# Editing an antibody against an N-acetyltransferase domain-containing protein

The target was an N-acetyltransferase domain-containing protein.

Target sequence: MPITVHAYSSLDNSEIRDQLERLYDTSPEFGDGHDAIEQLEQDLQQYTTLYTAEFNTKIIGAIWSSGQGESKVLEYIVVHPANRGRGVAERLVEEACRIEESKGVKTFEPGCGAIHRCLAHIGKLHH

Starting antibody Fv, numbered sequentially along each chain: VH: QVQLVQSGAEVKKPGASVKVSCKAFGYTFTSYNIHWVRQAPGQGLEWVGWIHPKSGKTNYAQKFQGRVTMTRDTSISTAYMELSRLRSDDTAVYYCARWLPSREALDIWGQGTMVTVSS VL: DIQMTQSPSSVSASVGDRVTIACRASESFDGSLNWYQQRPGKAPQLLIYAIGSLASGVPSRFSGSGSGTDFTLTINSLQPEDFATYYCQQFEGYTVTFGGGTKLEIK

All structures and binding outcomes here were computed, not measured.

## CDR-H3 and the neighboring loops

The first step was heavy-chain Ser102Asn, in CDR-H3, where the serine rested against the target's Tyr76. The mutant showed enhanced predicted binding and became the incumbent, the best design so far and the base for further edits. Asparagine kept the Tyr76 contact while also packing against the target's Glu75 and hydrogen bonding to it. Its amide probably reached a carboxylate that the shorter serine could not.

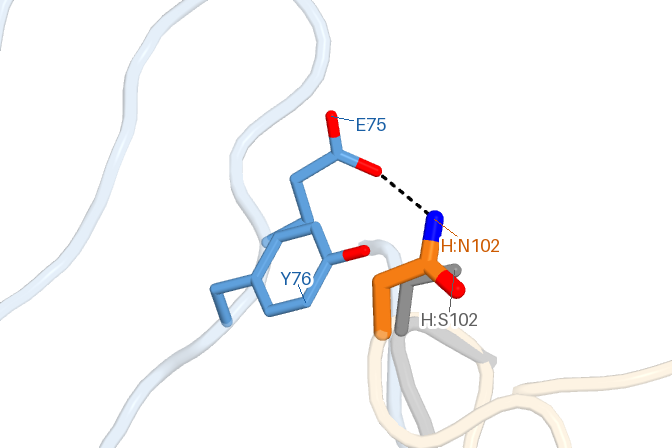
Heavy-chain Ser102Asn, with the old side chain in gray, the new one in orange and target Glu75 and Tyr76 in blue. The close-ups each come from a single predicted structure, whose polar contacts are dashed; a bond that most other predictions lack is treated as absent in the text.

Next came heavy-chain Thr30Leu + light-chain Tyr94Leu. The threonine, in CDR-H1, grazed target Asp35, while the tyrosine, in CDR-L3, lay against target Pro28 and Glu29 and hydrogen bonded to the backbone of Thr26. The pair left predicted binding about as it was and was not kept. Leu30 made no lasting contact, and Leu94 retained the packing without the hydrogen bond, suggesting that the bond was dispensable.

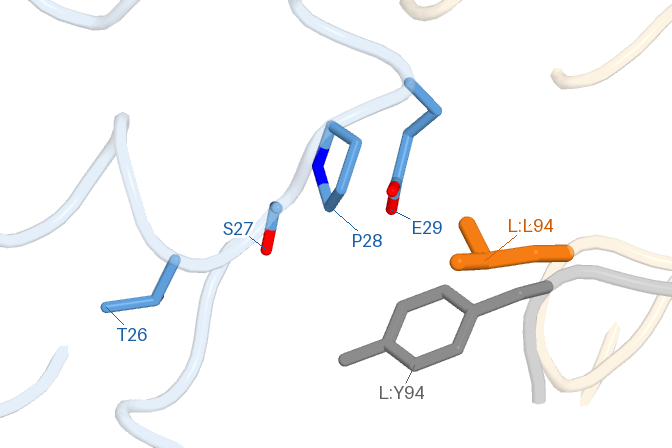
Light-chain Tyr94Leu beside target Thr26, Pro28 and Glu29.

Heavy-chain Arg103Glu reversed the charge of a CDR-H3 residue that formed a salt bridge with target Glu75. Compared with the incumbent, it produced far looser predicted binding and was discarded. The antibody could no longer be placed reliably on the target. The likely cause was that an attraction had become a repulsion between carboxylates.

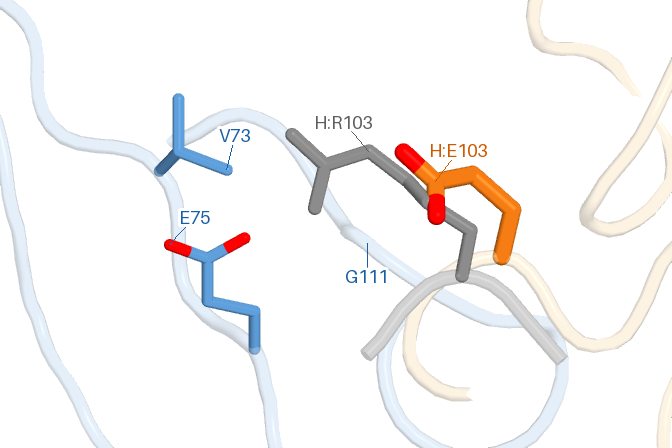
Heavy-chain Arg103Glu with target Val73, Glu75 and Gly111.

Heavy-chain Asn102Asp changed the amide that bonded to target Glu75 and leaned on Tyr76 into an acid. The mutant's predicted binding was greatly diminished, so asparagine stayed. No dependable model of the complex emerged. Aspartate has nearly the same shape as asparagine, which points to chemistry as the cause: it put a negative charge beside Glu75 in place of a hydrogen bond donor.

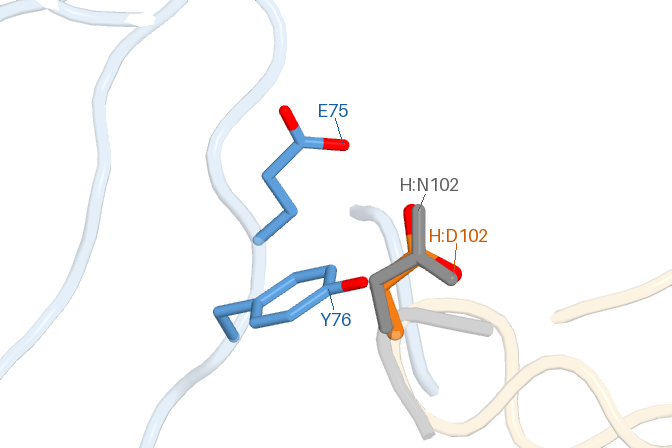
Heavy-chain Asn102Asp next to target Glu75 and Tyr76.

The following step combined heavy-chain His52Phe + Pro101Lys. His52, in CDR-H2, sat against target Gly31 and Asp32 and hydrogen bonded to the latter's backbone, while Pro101, in CDR-H3, met target Phe30. The edits did little to computed binding, and the incumbent stood. Lys101 contacted both Phe30 and Tyr76, but Phe52 only brushed target Asp35, and heavy-chain Lys54 lost its salt bridge to Asp32. Gains and losses may have canceled.

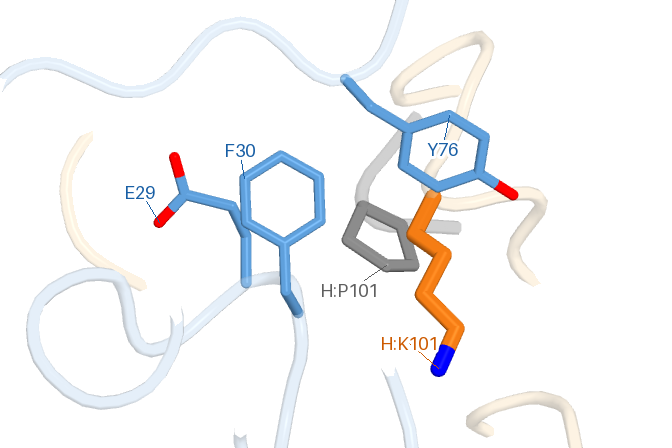
Heavy-chain Pro101Lys among target Glu29, Phe30 and Tyr76.

## The light chain at the target's His116 and Arg117

Light-chain Phe29Asp altered a CDR-L1 residue that hydrogen bonded through its backbone to target Arg117. Relative to the incumbent, it gave roughly equivalent predicted binding and was not adopted. Aspartate kept the backbone bond and added a salt bridge to the same arginine. The new attraction may only have repaid the cost of drawing water away from the charges.

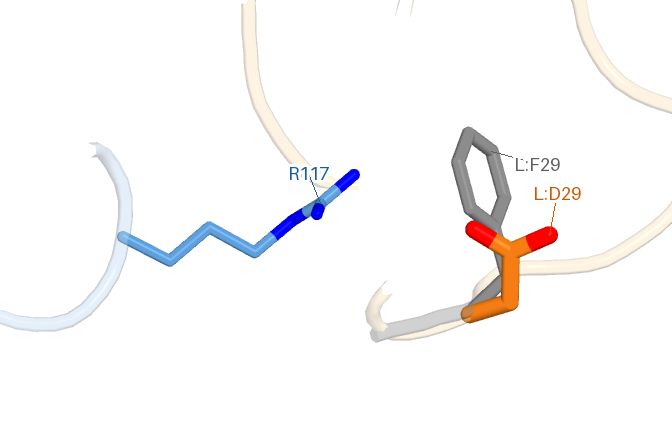
Light-chain Phe29Asp alongside target Arg117.

In CDR-L2, light-chain Ala50Asp replaced an alanine that nestled against target Cys112 and used its backbone to hydrogen bond with His116. Predicted binding was sharply diminished in this mutant, and alanine was retained. With no trustworthy bound arrangement to inspect, the plausible explanation is that a spot suited to a methyl group could not accommodate a larger, charged side chain.

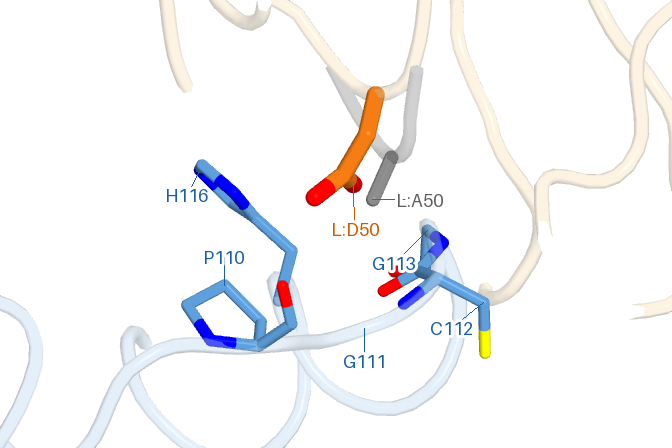
Light-chain Ala50Asp with target Gly111, Cys112, Gly113 and His116.

## Both chains across the target's face

Heavy-chain Asn102Ser + light-chain Tyr94Ala shortened both the asparagine bonded to target Glu75 and the tyrosine touching target Thr26, Pro28 and Glu29. Together they left modelled binding essentially unchanged, and neither was carried forward. Ser102 lay against Glu75 and Tyr76 without the hydrogen bond, and Ala94 scarcely reached Glu29. Elsewhere, heavy-chain Pro101 gained contact with Tyr76, and heavy-chain Glu104 no longer sat near the like charge of Glu29. Since serine alone had been less favorable than asparagine, trimming Tyr94 may have compensated.

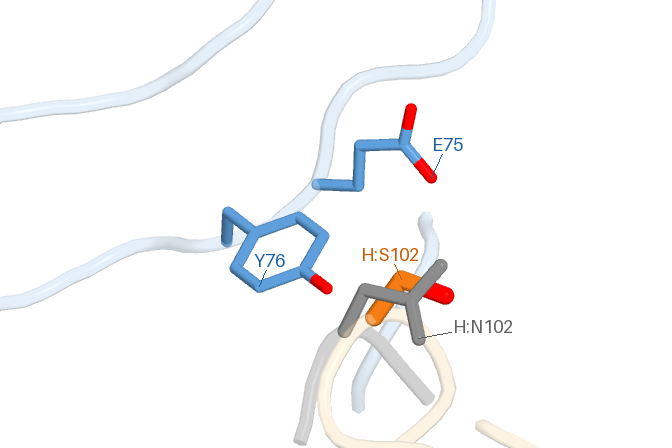
Heavy-chain Asn102Ser beside target Glu75 and Tyr76.

Heavy-chain Ser31Arg put a long, positive side chain in CDR-H1, where serine had skimmed target Phe30 and Asp35. Against the incumbent, it produced tighter predicted binding and was carried forward. The contacts did not explain why: arginine only grazed target Gln39, and heavy-chain Lys54 lost its salt bridge to target Asp32. A general attraction to this acidic stretch is one possibility.

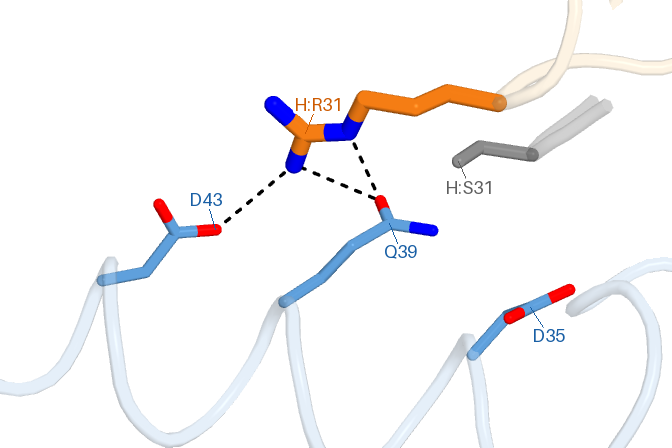
Heavy-chain Ser31Arg near target Asp35, Gln39 and Asp43.

Light-chain Ile51Ala cut back a CDR-L2 side chain that lay across Gly113, His116 and Arg117 on a target helix. The mutant had much diminished predicted binding and was dropped. Its position on the target became uncertain. Isoleucine's branched hydrocarbon probably covered the helix surface in a way that a methyl group could not.

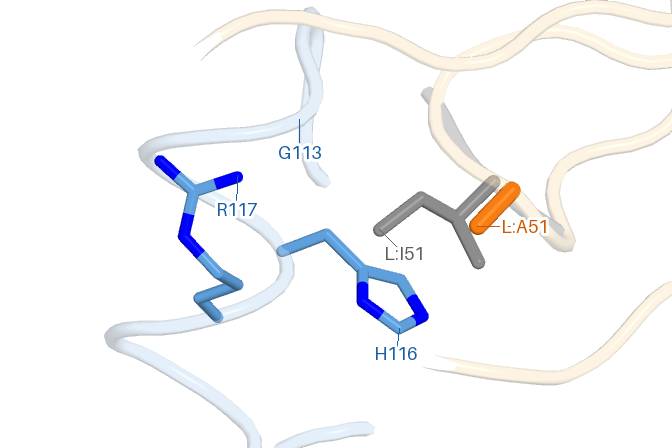
Light-chain Ile51Ala facing target Gly113, His116 and Arg117.

Heavy-chain Arg103Gln exchanged the salt bridge partner of target Glu75 for a neutral amide. Its predicted effect was to weaken binding, so arginine remained. Glutamine made only glancing contact with target Gly111. Light-chain Tyr49 also lost its packing against Gly111, and light-chain Ser53 its hydrogen bond to the backbone of target Pro110. The order at position 103, positive above neutral and negative faring worst, suggests that charge mattered.

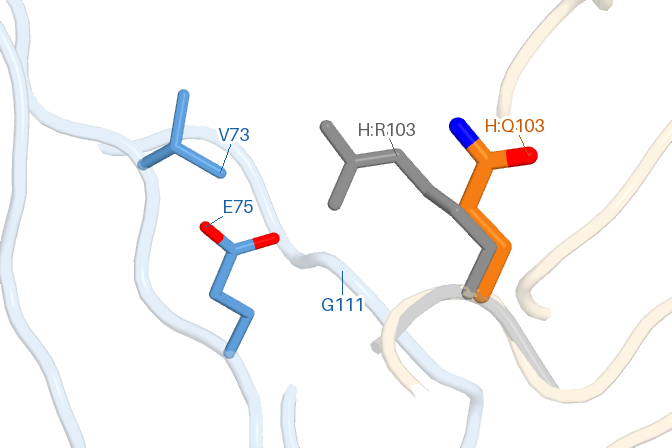
Heavy-chain Arg103Gln with target Val73, Glu75 and Gly111.

## CDR-L3 and the target's Glu29

Light-chain Phe91Tyr + Tyr94Gly came next. Phe91 rested on target Glu29, while Tyr94 touched target Pro28 and bonded to the backbone of Thr26. Compared with the incumbent, the pair gave tighter computed binding, and both edits were kept. Tyr91 preserved the packing and added a hydrogen bond to Glu29, whereas Gly94 hardly met Pro28. A hydroxyl suits a carboxylate, and glycine may have let the loop relax, but this step could not apportion the credit.

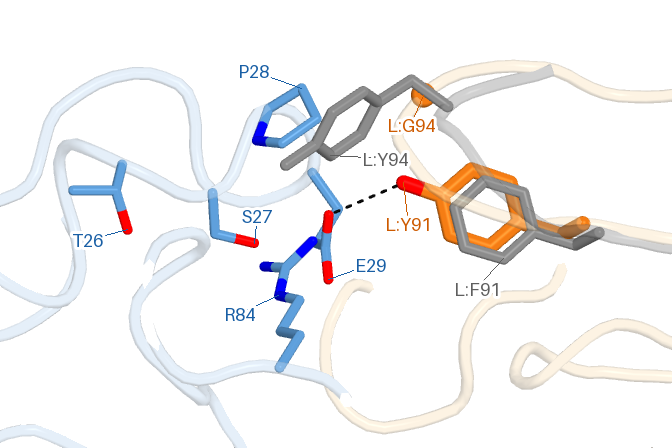
Light-chain Phe91Tyr + Tyr94Gly with target Thr26, Pro28, Glu29 and Arg84.

Light-chain Ser32Gln + Tyr91Phe lengthened a CDR-L1 serine that hydrogen bonded to the backbone of target Gly113, and removed the hydroxyl facing Glu29. The mutant's predicted binding was diminished, and it was set aside. Gln32 kept the Gly113 bond and touched target Cys112, while Phe91 met Glu29 without bonding to it. Heavy-chain His52 and Pro101 gained packing with target Asp35 and Tyr76, respectively, and heavy-chain Lys54 formed a salt bridge with target Glu38. The missing hydroxyl, the extra bulk at position 32, or both may have outweighed these additions.

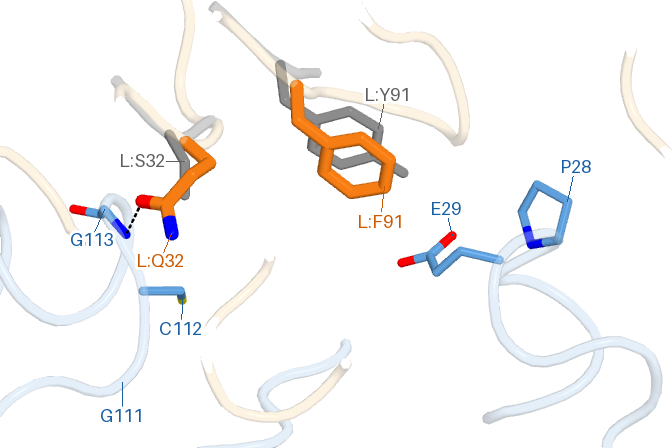
Light-chain Ser32Gln + Tyr91Phe near target Glu29, Cys112 and Gly113.

## Around the target's Glu75, Pro28 and Gly113

Heavy-chain Asn102Met placed a flexible, nonpolar side chain where asparagine bonded to target Glu75 and touched Tyr76. This weakened predicted binding, and the incumbent held. Methionine still lay against both residues but could not donate a hydrogen bond, so packing alone was apparently no substitute for the amide.

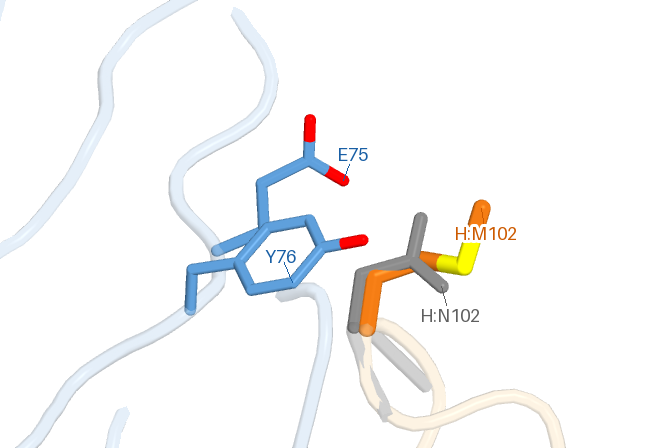
Heavy-chain Asn102Met next to target Glu75 and Tyr76.

Heavy-chain Asn102Ser + light-chain Gly52Pro changed that same asparagine along with a CDR-L2 glycine in faint contact with target His116 and His127. Set against the incumbent, the pair produced much looser predicted binding and was rejected. No reliable complex was obtained. Because earlier designs had accommodated Ser102, suspicion falls on proline, whose ring may have distorted CDR-L2, though it was never tested alone.

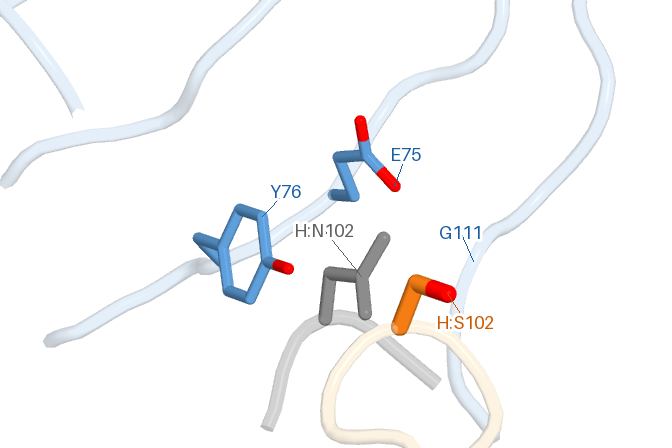
Heavy-chain Asn102Ser with target Glu75, Tyr76 and Gly111.

Heavy-chain Trp50Tyr shrank a CDR-H2 aromatic side chain that rested against target Pro28. Predicted binding was roughly preserved in the mutant, which did not displace the incumbent. Tyrosine only skimmed the proline, suggesting that close packing there contributed little.

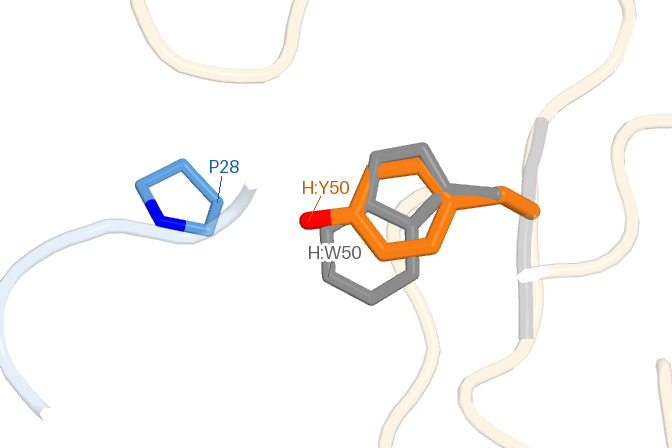
Heavy-chain Trp50Tyr beside target Pro28.

Light-chain Ser32Ile swapped the serine bonded to the backbone of target Gly113 for a branched hydrophobic residue. The edit weakened predicted binding drastically and was not kept. How this antibody would sit on the target was unclear. Serine and glutamine had both made the Gly113 bond, whereas isoleucine's side chain cannot, and its branching may also have crowded the site.

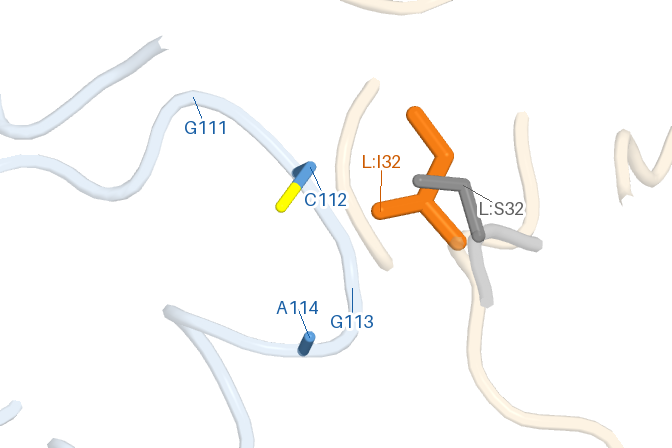
Light-chain Ser32Ile with target Gly111, Cys112, Gly113 and Ala114.

## The interface as a whole

The best design carried heavy-chain Ser31Arg + Ser102Asn and light-chain Phe91Tyr + Tyr94Gly. It was predicted to bind far better than the starting antibody. In its confidently modelled interface, heavy-chain Arg31 lay against target Gln39 and hydrogen bonded to Gln42, a closer engagement than when it was introduced.

Final sequence: VH: QVQLVQSGAEVKKPGASVKVSCKAFGYTFTRYNIHWVRQAPGQGLEWVGWIHPKSGKTNYAQKFQGRVTMTRDTSISTAYMELSRLRSDDTAVYYCARWLPNREALDIWGQGTMVTVSS VL: DIQMTQSPSSVSASVGDRVTIACRASESFDGSLNWYQQRPGKAPQLLIYAIGSLASGVPSRFSGSGSGTDFTLTINSLQPEDFATYYCQQYEGGTVTFGGGTKLEIK

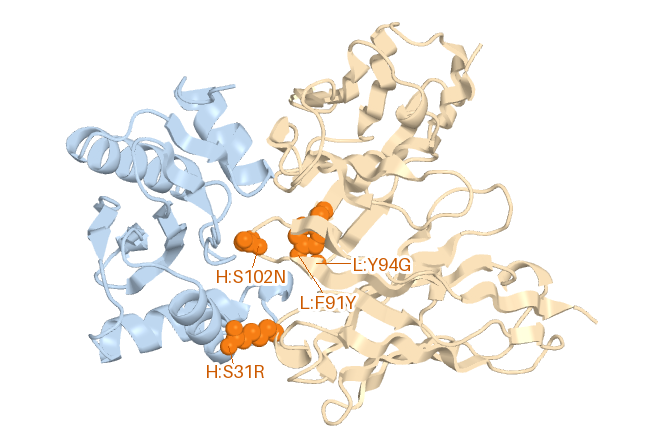
The whole final complex, with the target in pale blue, the antibody in pale orange and side chains that differ from the start as orange spheres.

On the heavy chain, the predictions favor addressing the target's Glu75 with a neutral hydrogen bond donor, Asn102, and a positive charge, Arg103. They also favor arginine at position 31, near the target's acidic helix, while position 50 accepts tyrosine about as well as tryptophan.

On the light chain, they favor a close fit to the target's stretch from Cys112 to Arg117: small, polar Ser32, small, nonpolar Ala50 and larger, hydrophobic Ile51, with the backbone of residues 29 to 31 holding Arg117. Near the target's Glu29, they prefer Tyr91 together with Gly94.

The predictions argue against acids at heavy-chain 102 and 103 or light-chain 50, and against nonpolar replacements for the hydrogen bonding side chains at heavy-chain 102 and light-chain 32. They also disfavor neutralizing heavy-chain Arg103, trimming light-chain Ile51 and, less certainly, placing proline at light-chain 52.